# A helical minibinder on a glyoxalase-family domain

The binder covered a largely hydrophobic surface on a glyoxalase/fosfomycin resistance/dioxygenase domain-containing protein from Bacillota. Beta strands formed the floor of this surface, and its edges included the target's N-terminal segment and a loop bearing a phenylalanine.

Target sequence: MKVERLDRLCIGVPDLEEGKAMFGRTMGLEFEFSGEATMPDGKKVKLAISNQGIELLEIPGKEIHFRSFHFKVDGIEKAAEEVRASGINIISEFKVGNMEEKVMDLFGLRAILIDYPGNDPAKAARGEE

Starting sequence of the 63-residue minibinder: MTDFERQIAQATYDYLMKFYNGPGGKDDPELRELIKVFEDYLKNESISAKELLRKFADFFRSR

A model of the two together, with the target as the first chain:
Amino acid sequence: MKVERLDRLCIGVPDLEEGKAMFGRTMGLEFEFSGEATMPDGKKVKLAISNQGIELLEIPGKEIHFRSFHFKVDGIEKAAEEVRASGINIISEFKVGNMEEKVMDLFGLRAILIDYPGNDPAKAARGEE
Amino acid sequence: MTDFERQIAQATYDYLMKFYNGPGGKDDPELRELIKVFEDYLKNESISAKELLRKFADFFRSR
Repeated sequence: MKVERLDRLCIGVPDLEEGKAMFGRTMGLEFEFSGEATMPDGKKVKLAISNQGIELLEIPGKEIHFRSFHFKVDGIEKAAEEVRASGINIISEFKVGNMEEKVMDLFGLRAILIDYPGNDPAKAARGEE
Repeated sequence: MTDFERQIAQATYDYLMKFYNGPGGKDDPELRELIKVFEDYLKNESISAKELLRKFADFFRSR
């Protein structure tokens, strides 16, 4: 397995637009993607992605919190096989645009293996090449 | 540390260095401290991978 990079962090926020404004002010982030995704349980959630390495996920009723690491890998099916062989569980799978994602429990933390073409996660989220 | 743990730590360190080399990063003492923890881990395996990633997560939770 080859981990290319920590592509982005996912931060849970109670209100997406307020979260975008706060991170824009404090960290100078631009959010090149804003939209919805369908979670593995079928729920639709609002999210925004900054190509500077931050994803915000709207979770009403919860204070701002760290949610997950997103590690970009080369060949997600092979990576998942190696992760399982190491005794780490793959909990769920989903897709956002062109991004294939598999959730693992990494030492008690939520981490996501992600595979998409290119190096522009907002573009991948839109389903563009 | 395992090869997987090393790759995860290195990828996370490289991510942190993007912020350190960006606007205001070198003037952030908490970021400098976190970077030192990662450097020590990669060099000496000074703490467990679990503790390392927990410190990383806590850093961003507090911001």

Two binder helices made the contact. Helix 1 ran from target M1 and V3, past F71, to L6, L9 and G53. Helix 3 stretched from the target's F107 loop across F69 to F66 and L9. All structures and outcomes described here were computed, and none was checked by experiment. Each design added one or two mutations to the best sequence so far, called the working design, and was compared with it.

## The rim and the helix 1 aromatics

The first design combined F19M in helix 1 with R54I in helix 3, and the pair was predicted to be harmless, with no real gain. Binder F19 had rested on target M27, whereas methionine found no steady partner. R54 had lain against target L109, which the shorter isoleucine only grazed. Neither contact appeared essential, and the starting sequence remained the working design.

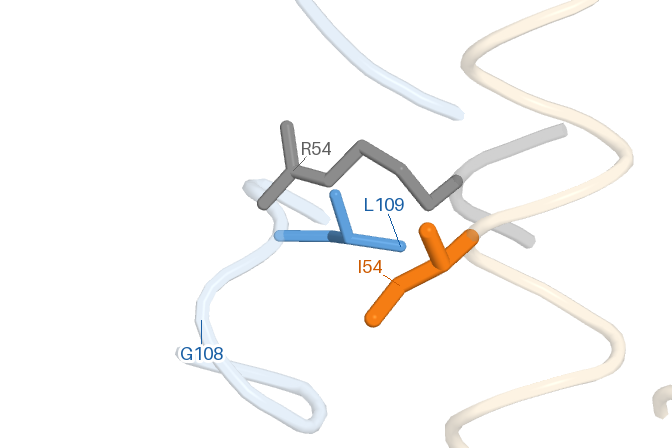
R54I beside target G108 and L109, with the old side chain in gray, the new one in orange and target residues in blue. The close-ups each come from a single predicted structure, whose polar contacts are dashed; the text follows the consensus of the predictions, so the two can differ.

R54F alone left predicted binding about the same. The phenyl ring lay against target L109 as the arginine had done, so a hydrophobic ring seemed to offer no advantage there over arginine's long aliphatic stem. The mutation was not kept.

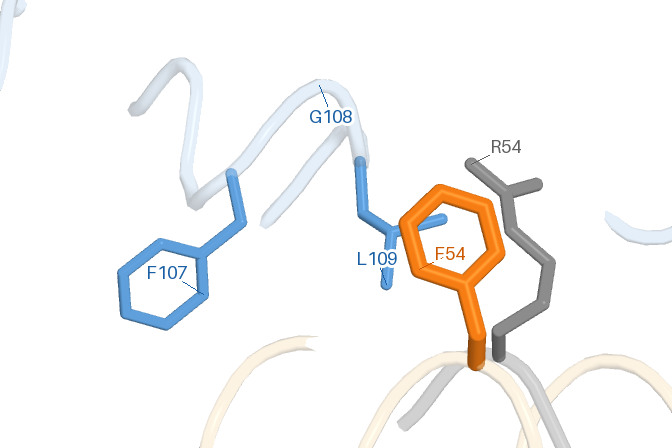
R54F with target F107, G108 and L109.

Pairing F4M with Y15V, both in helix 1, gave a design that was inferior by the score. Binder F4 had nestled among target M1, V83, I88, M104 and L106. Y15 had covered target L6, L9 and G53 and formed a hydrogen bond to the G53 backbone. With both rings gone, the binder could not be placed reliably, and the cost could not be divided between the two mutations.

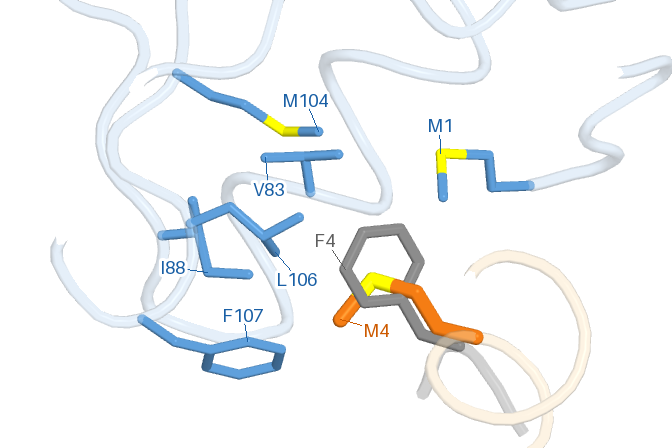
F4M among target M1, V83, I88, M104, L106 and F107.

## The F107 loop and the strand floor

K50E, a charge reversal in helix 3, was predicted to be advantageous. Glutamate leaned on target F107 just as lysine had, but binder R54 now formed a hydrogen bond to the F107 backbone, while binder F4 lost touch with target L106. Positions 50 and 54 lay one helical turn apart, so replacing a like charge with an opposite one may have steadied the arginine. This became the working design.

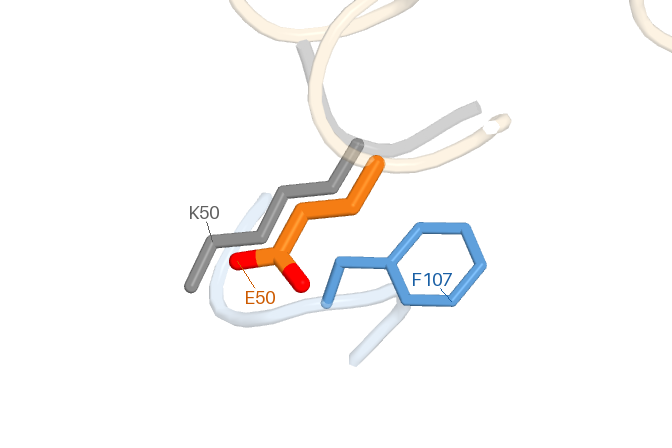
K50E next to target F107.

With T12L in helix 1 and E50S in helix 3, predicted binding was weaker. Binder T12 had touched only target L6, and leucine extended that contact to F69 and F71. Serine still met target F107, and binder F4 and L53 picked up target L106 and L109, respectively. The added packing did not explain the decline. Crowding at position 12 or loss of the charge at 50 could have been responsible, and neither mutation was retained.

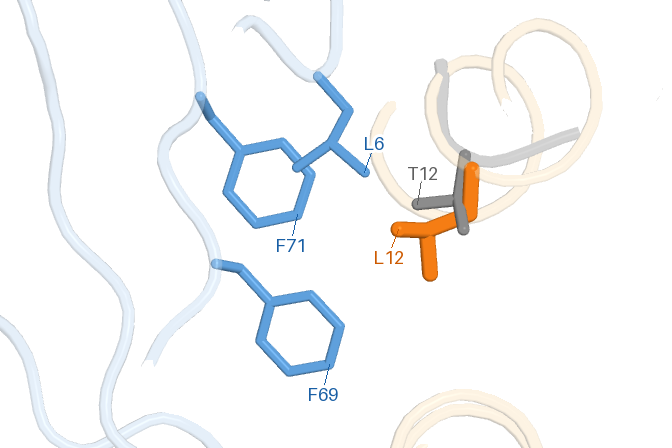
T12L with target L6, F69 and F71.

The next design, I8M in helix 1 with F56W in helix 3, was inferior by the score. In the working design, binder I8 had contacted target V3 and F71. Methionine kept F71 but traded V3 for L106, and binder F4 took up the contact with V3. Tryptophan at 56 met the same target residues as phenylalanine: L6, L9 and F69. These modest shifts did not reveal which mutation was costly.

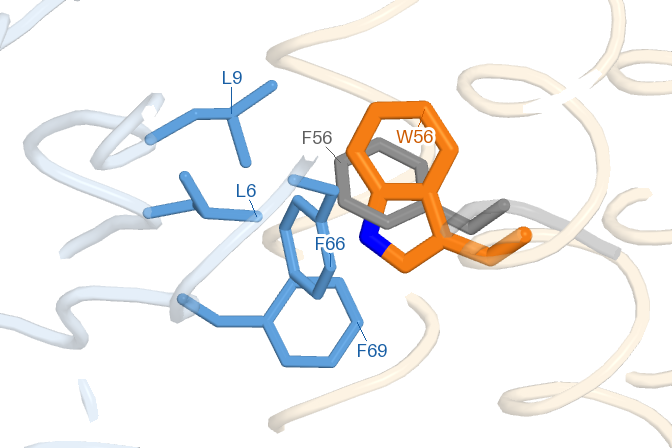
F56W against target L6, L9, F66 and F69.

E50I was predicted to be severely damaging. The glutamate had rested on target F107, but with isoleucine the modelled complex had no dependable arrangement. A hydrophobic residue might have seemed a natural neighbor for a phenyl ring, yet this one removed the charge and introduced beta branching, which helices accommodate less readily.

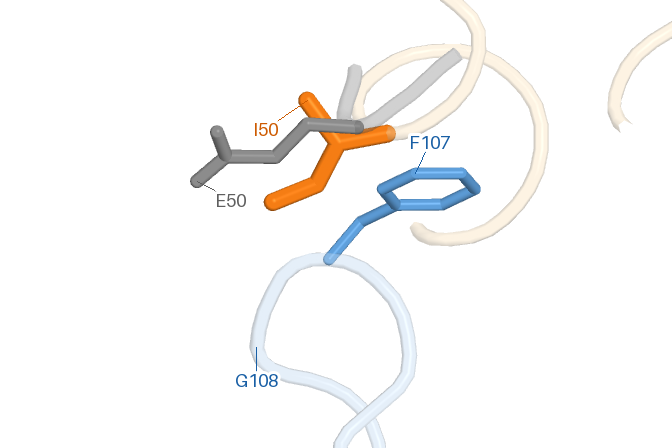
E50I near target F107 and G108.

When F56W was tried alone, predicted binding was again weaker. The indole reached target L6, L9 and F69, exactly the partners of the original ring, so its extra bulk bought nothing new. Phenylalanine probably filled this part of the floor well already. This mutation was enough to cause a decline without I8M, whose own effect remained unknown.

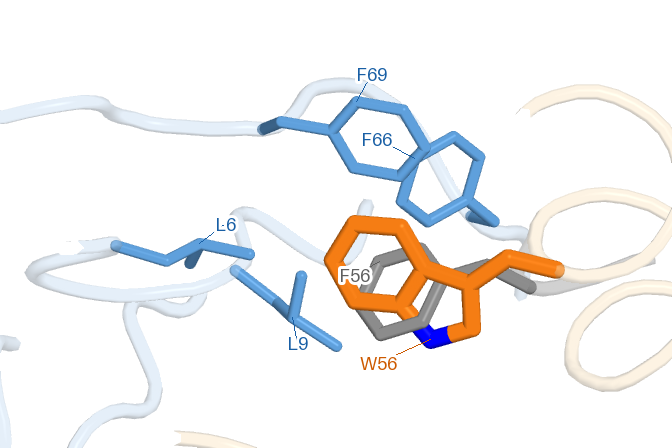
F56W as a single mutation, with target L6, L9, F66 and F69.

E50Q, which kept the shape of glutamate but removed its charge, was predicted to be harmful. Glutamine stayed against target F107 and made its own hydrogen bond to that residue's backbone, while the bond from binder R54 disappeared. New packing of binder F4 on target L106 and of binder E5 on F107 did not compensate. The close comparison suggested that the negative charge itself mattered.

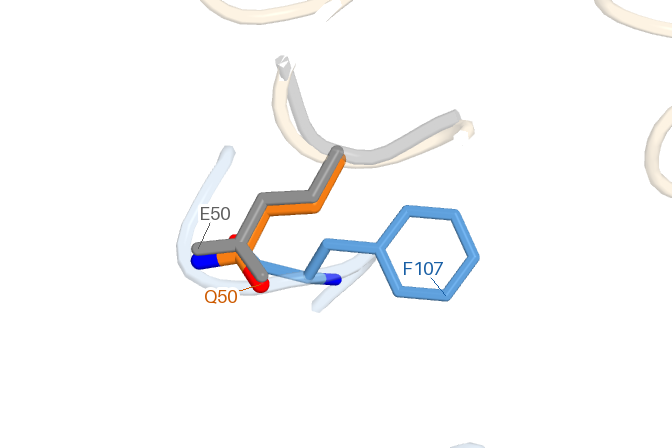
E50Q beside target F107.

A design carrying E50W and S62H, both in helix 3, was far inferior by the score. Binder E50 had adjoined target F107, whereas S62 had no lasting contact, and the mutant could not be positioned with confidence. Replacing the acid with a bulky indole was the likelier cause, although the histidine was never tested separately.

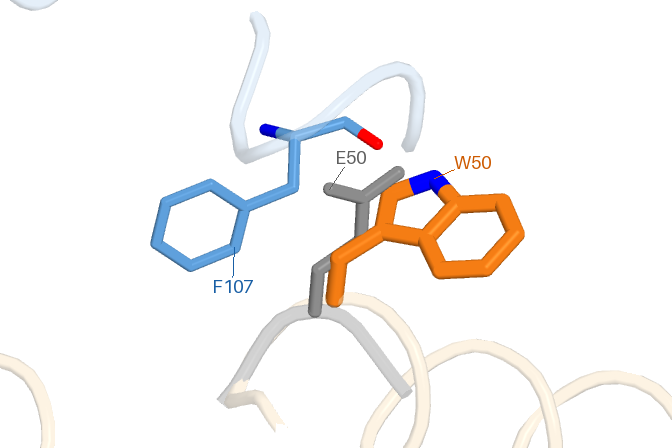
E50W with target F107.

## Backbone contacts and side-chain packing along both helices

Predicted binding was much weaker with Q7L in helix 1. The glutamine had formed hydrogen bonds to the backbone of target M1 and V3, and had also packed against V3. Leucine has no polar group with which to make such bonds, and no trustworthy pose emerged. The amide probably helped to fix the helix against the target's N-terminal segment.

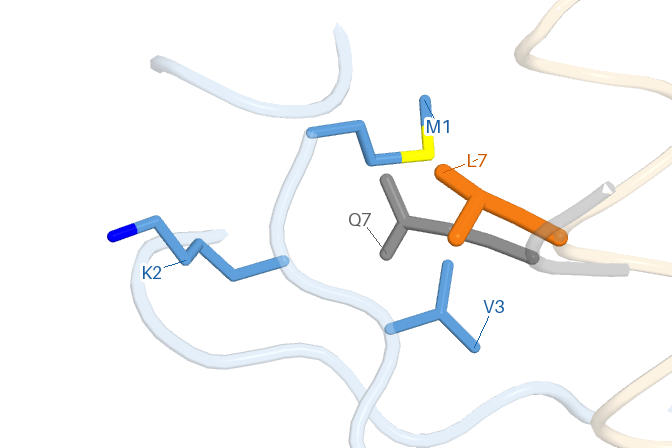
Q7L alongside target M1, K2 and V3.

L53S, in the middle of helix 3, was predicted to be damaging. Leucine had bridged target F69, L106 and F107, while the small, polar serine touched only L109. Binder R54 also lost its hydrogen bond to the F107 backbone, and binder F56 lost target L6, although binder E5 gained contact with F107. The leucine appeared both to fill a hydrophobic hollow and to keep its neighbors seated.

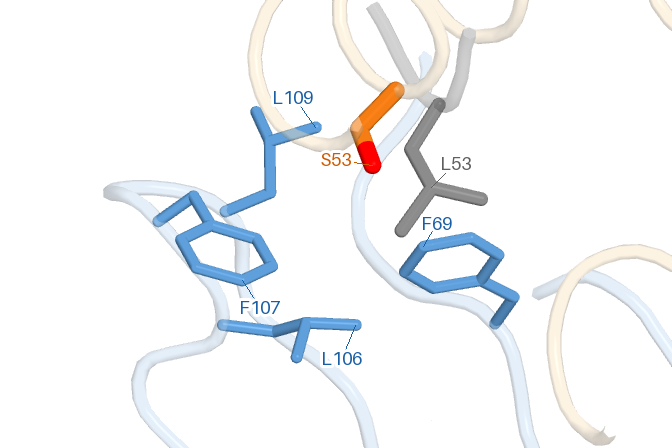
L53S among target F69, L106, F107 and L109.

The A49R design, altered near the start of helix 3, was inferior by the score. Alanine and arginine both lay against target F107, so the contacts offered no explanation. A long, positively charged side chain may have been awkward where a methyl group sufficed.

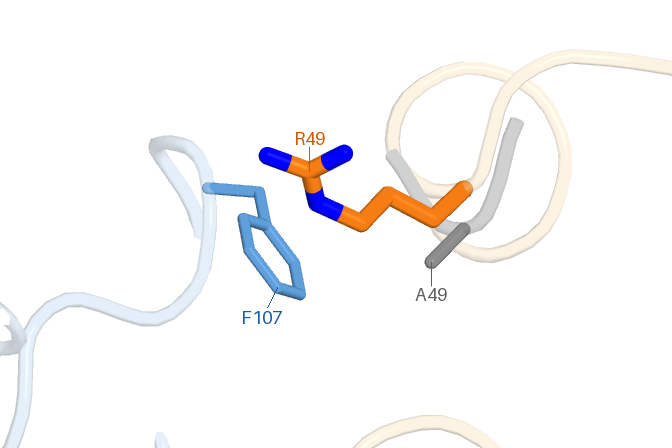
A49R beside target F107.

E50V was predicted to be very harmful. Where glutamate had sat against target F107, valine left the binder without a credible placement. The result echoed that of isoleucine, another uncharged, beta-branched residue, and suggested that reducing the size of the hydrophobic group was no remedy.

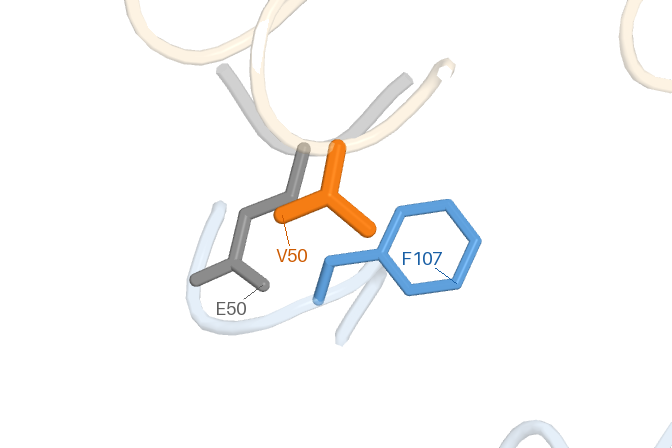
E50V next to target F107.

Y15L in helix 1 made predicted binding much weaker. Tyrosine had combined broad packing on target L6, L9 and G53 with a hydrogen bond to the G53 backbone. Leucine kept hydrophobic character but had neither the flat ring nor the hydroxyl, and the pose became uncertain. Together with the earlier design containing Y15V, this suggested that an aliphatic residue could not do the tyrosine's job.

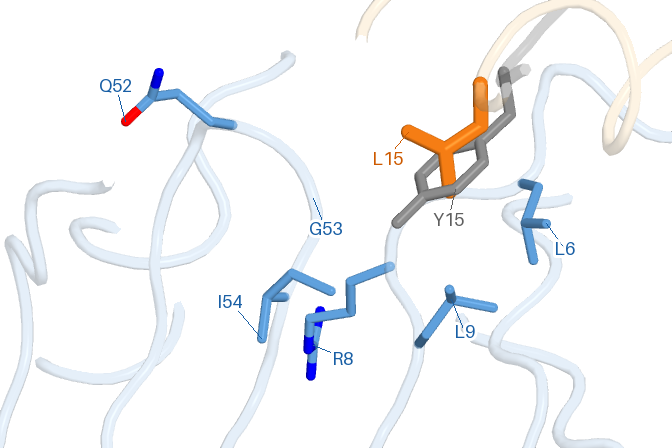
Y15L with target L6, R8, L9, Q52, G53 and I54.

## The interface margins and the L6 patch

F19M in helix 1, this time joined by R61S near the end of helix 3, was predicted to be helpful. Methionine again gave up the contact that binder F19 had made with target M27. At position 61, arginine and serine alike only brushed target F66. The contacts thus did not account for the gain. F19M had brought no improvement alongside R54I, but neither present mutation was tested alone, so credit belonged to the pair. Both joined K50E in the working design.

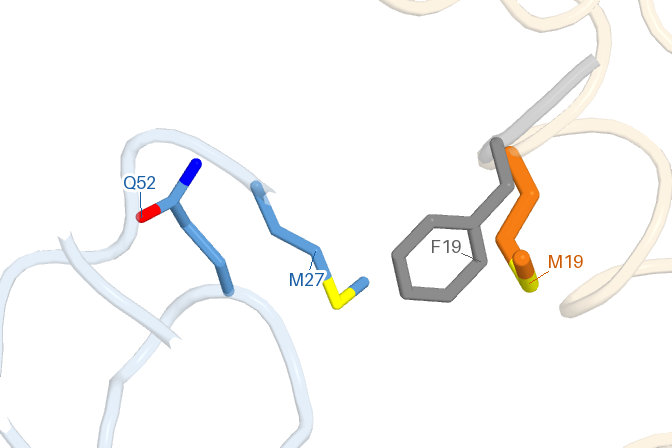
F19M near target M27 and Q52.

The E50M design was far inferior by the score. Methionine packed against target F107 as glutamate had, and no other contact changed to explain the drop. Because methionine is unbranched and suits helices, beta branching could not be the whole problem at this position. Loss of the carboxylate was the feature shared by every replacement of E50.

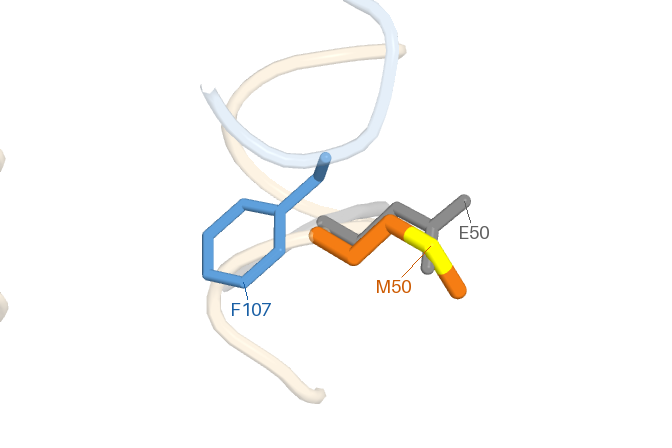
E50M against target F107.

With T12S in helix 1, predicted binding was stronger. Threonine had pressed on target L6, whereas serine only skimmed L6 and F71. Meanwhile, binder A11 gained contact with target L6, and binder F4 with target V3. Removing a methyl group may have let the helix settle more closely, a reading compatible with the decline of the earlier design containing the larger T12L. T12S was carried into the working design.

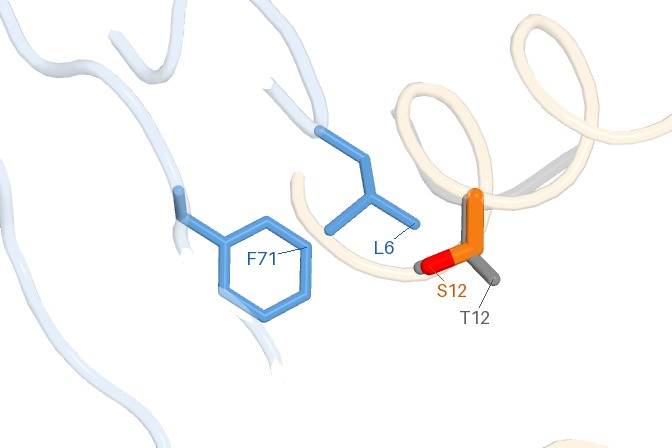
T12S with target L6 and F71.

Q7R in helix 1 together with E50Y in helix 3 was predicted to be strongly damaging. Arginine packed on target M1 and V3 and kept the hydrogen bond to the M1 backbone, but lost glutamine's bond to V3. Tyrosine still touched target F107, yet binder R54 lost both its bond to the F107 backbone and its packing on target L109. Binder F4 also exchanged target V3 for L106. Polar contacts had thus been lost on both helices, and either mutation could have contributed. The pair was discarded.

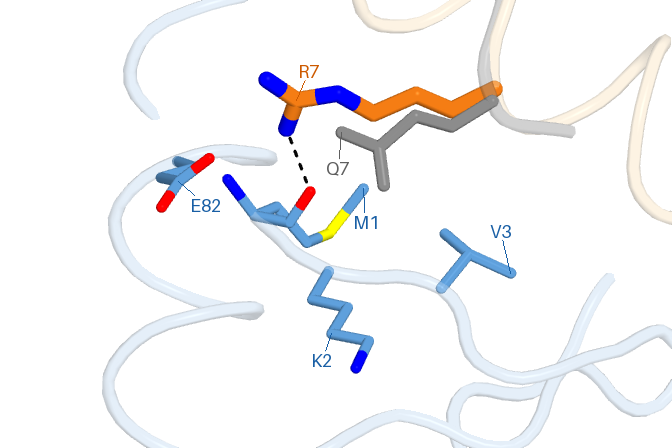
Q7R with target M1, K2, V3 and E82.

## What the surface favored

The best design overall carried T12S, F19M, K50E and R61S. It was far superior to the starting design by the score, and its interface was predicted with confidence.

Its sequence: MTDFERQIAQASYDYLMKMYNGPGGKDDPELRELIKVFEDYLKNESISAEELLRKFADFFSSR

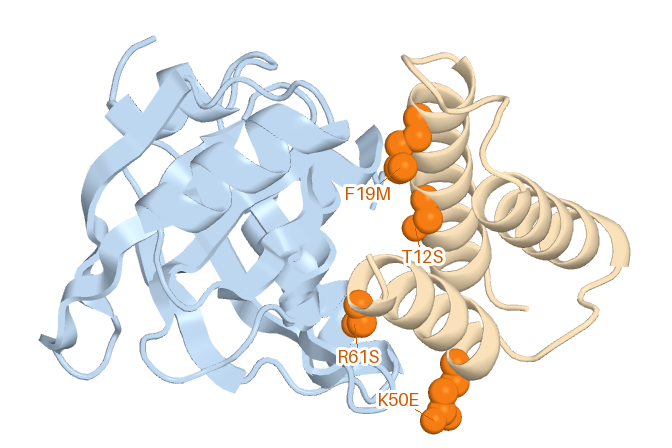
The whole final complex, with the target in pale blue, the binder in pale orange and the side chains that differ from the start as orange spheres.

On helix 1, the predictions favored side chains able to bond to the target's backbone: glutamine at 7 for target M1 and V3, and tyrosine at 15 for target G53, with its ring over L6 and L9. Leucine was strongly disfavored at both positions. Binder F4 occupied the hydrophobic pocket around target V83, I88 and M104, and binder I8 covered F71, although neither was mutated alone. Position 12 did best with a small serine, beside the packing of binder A11 on target R5, L6 and F71.

On helix 3, the predictions favored hydrophobic residues of fitting size: alanine at 49 beside target F107, leucine at 53 among F69, L106 and F107, and phenylalanine at 56 over L6, L9 and F69. Binder A57 and F60, which were never varied, extended the packing to target F66 and L9. Position 50 called for glutamate, perhaps to support binder R54 in its hydrogen bond to the F107 backbone. The peripheral positions 19 and 61 accepted methionine and serine together.

The changes that the predictions argued against were an uncharged and especially a hydrophobic residue at 50, arginine at 49, a small polar residue at 53, tryptophan at 56, and loss of the hydrogen-bonding groups at 7 and 15. Across this largely hydrophobic surface, well-placed polar groups and a close fit counted for more in the predictions than added hydrophobic bulk.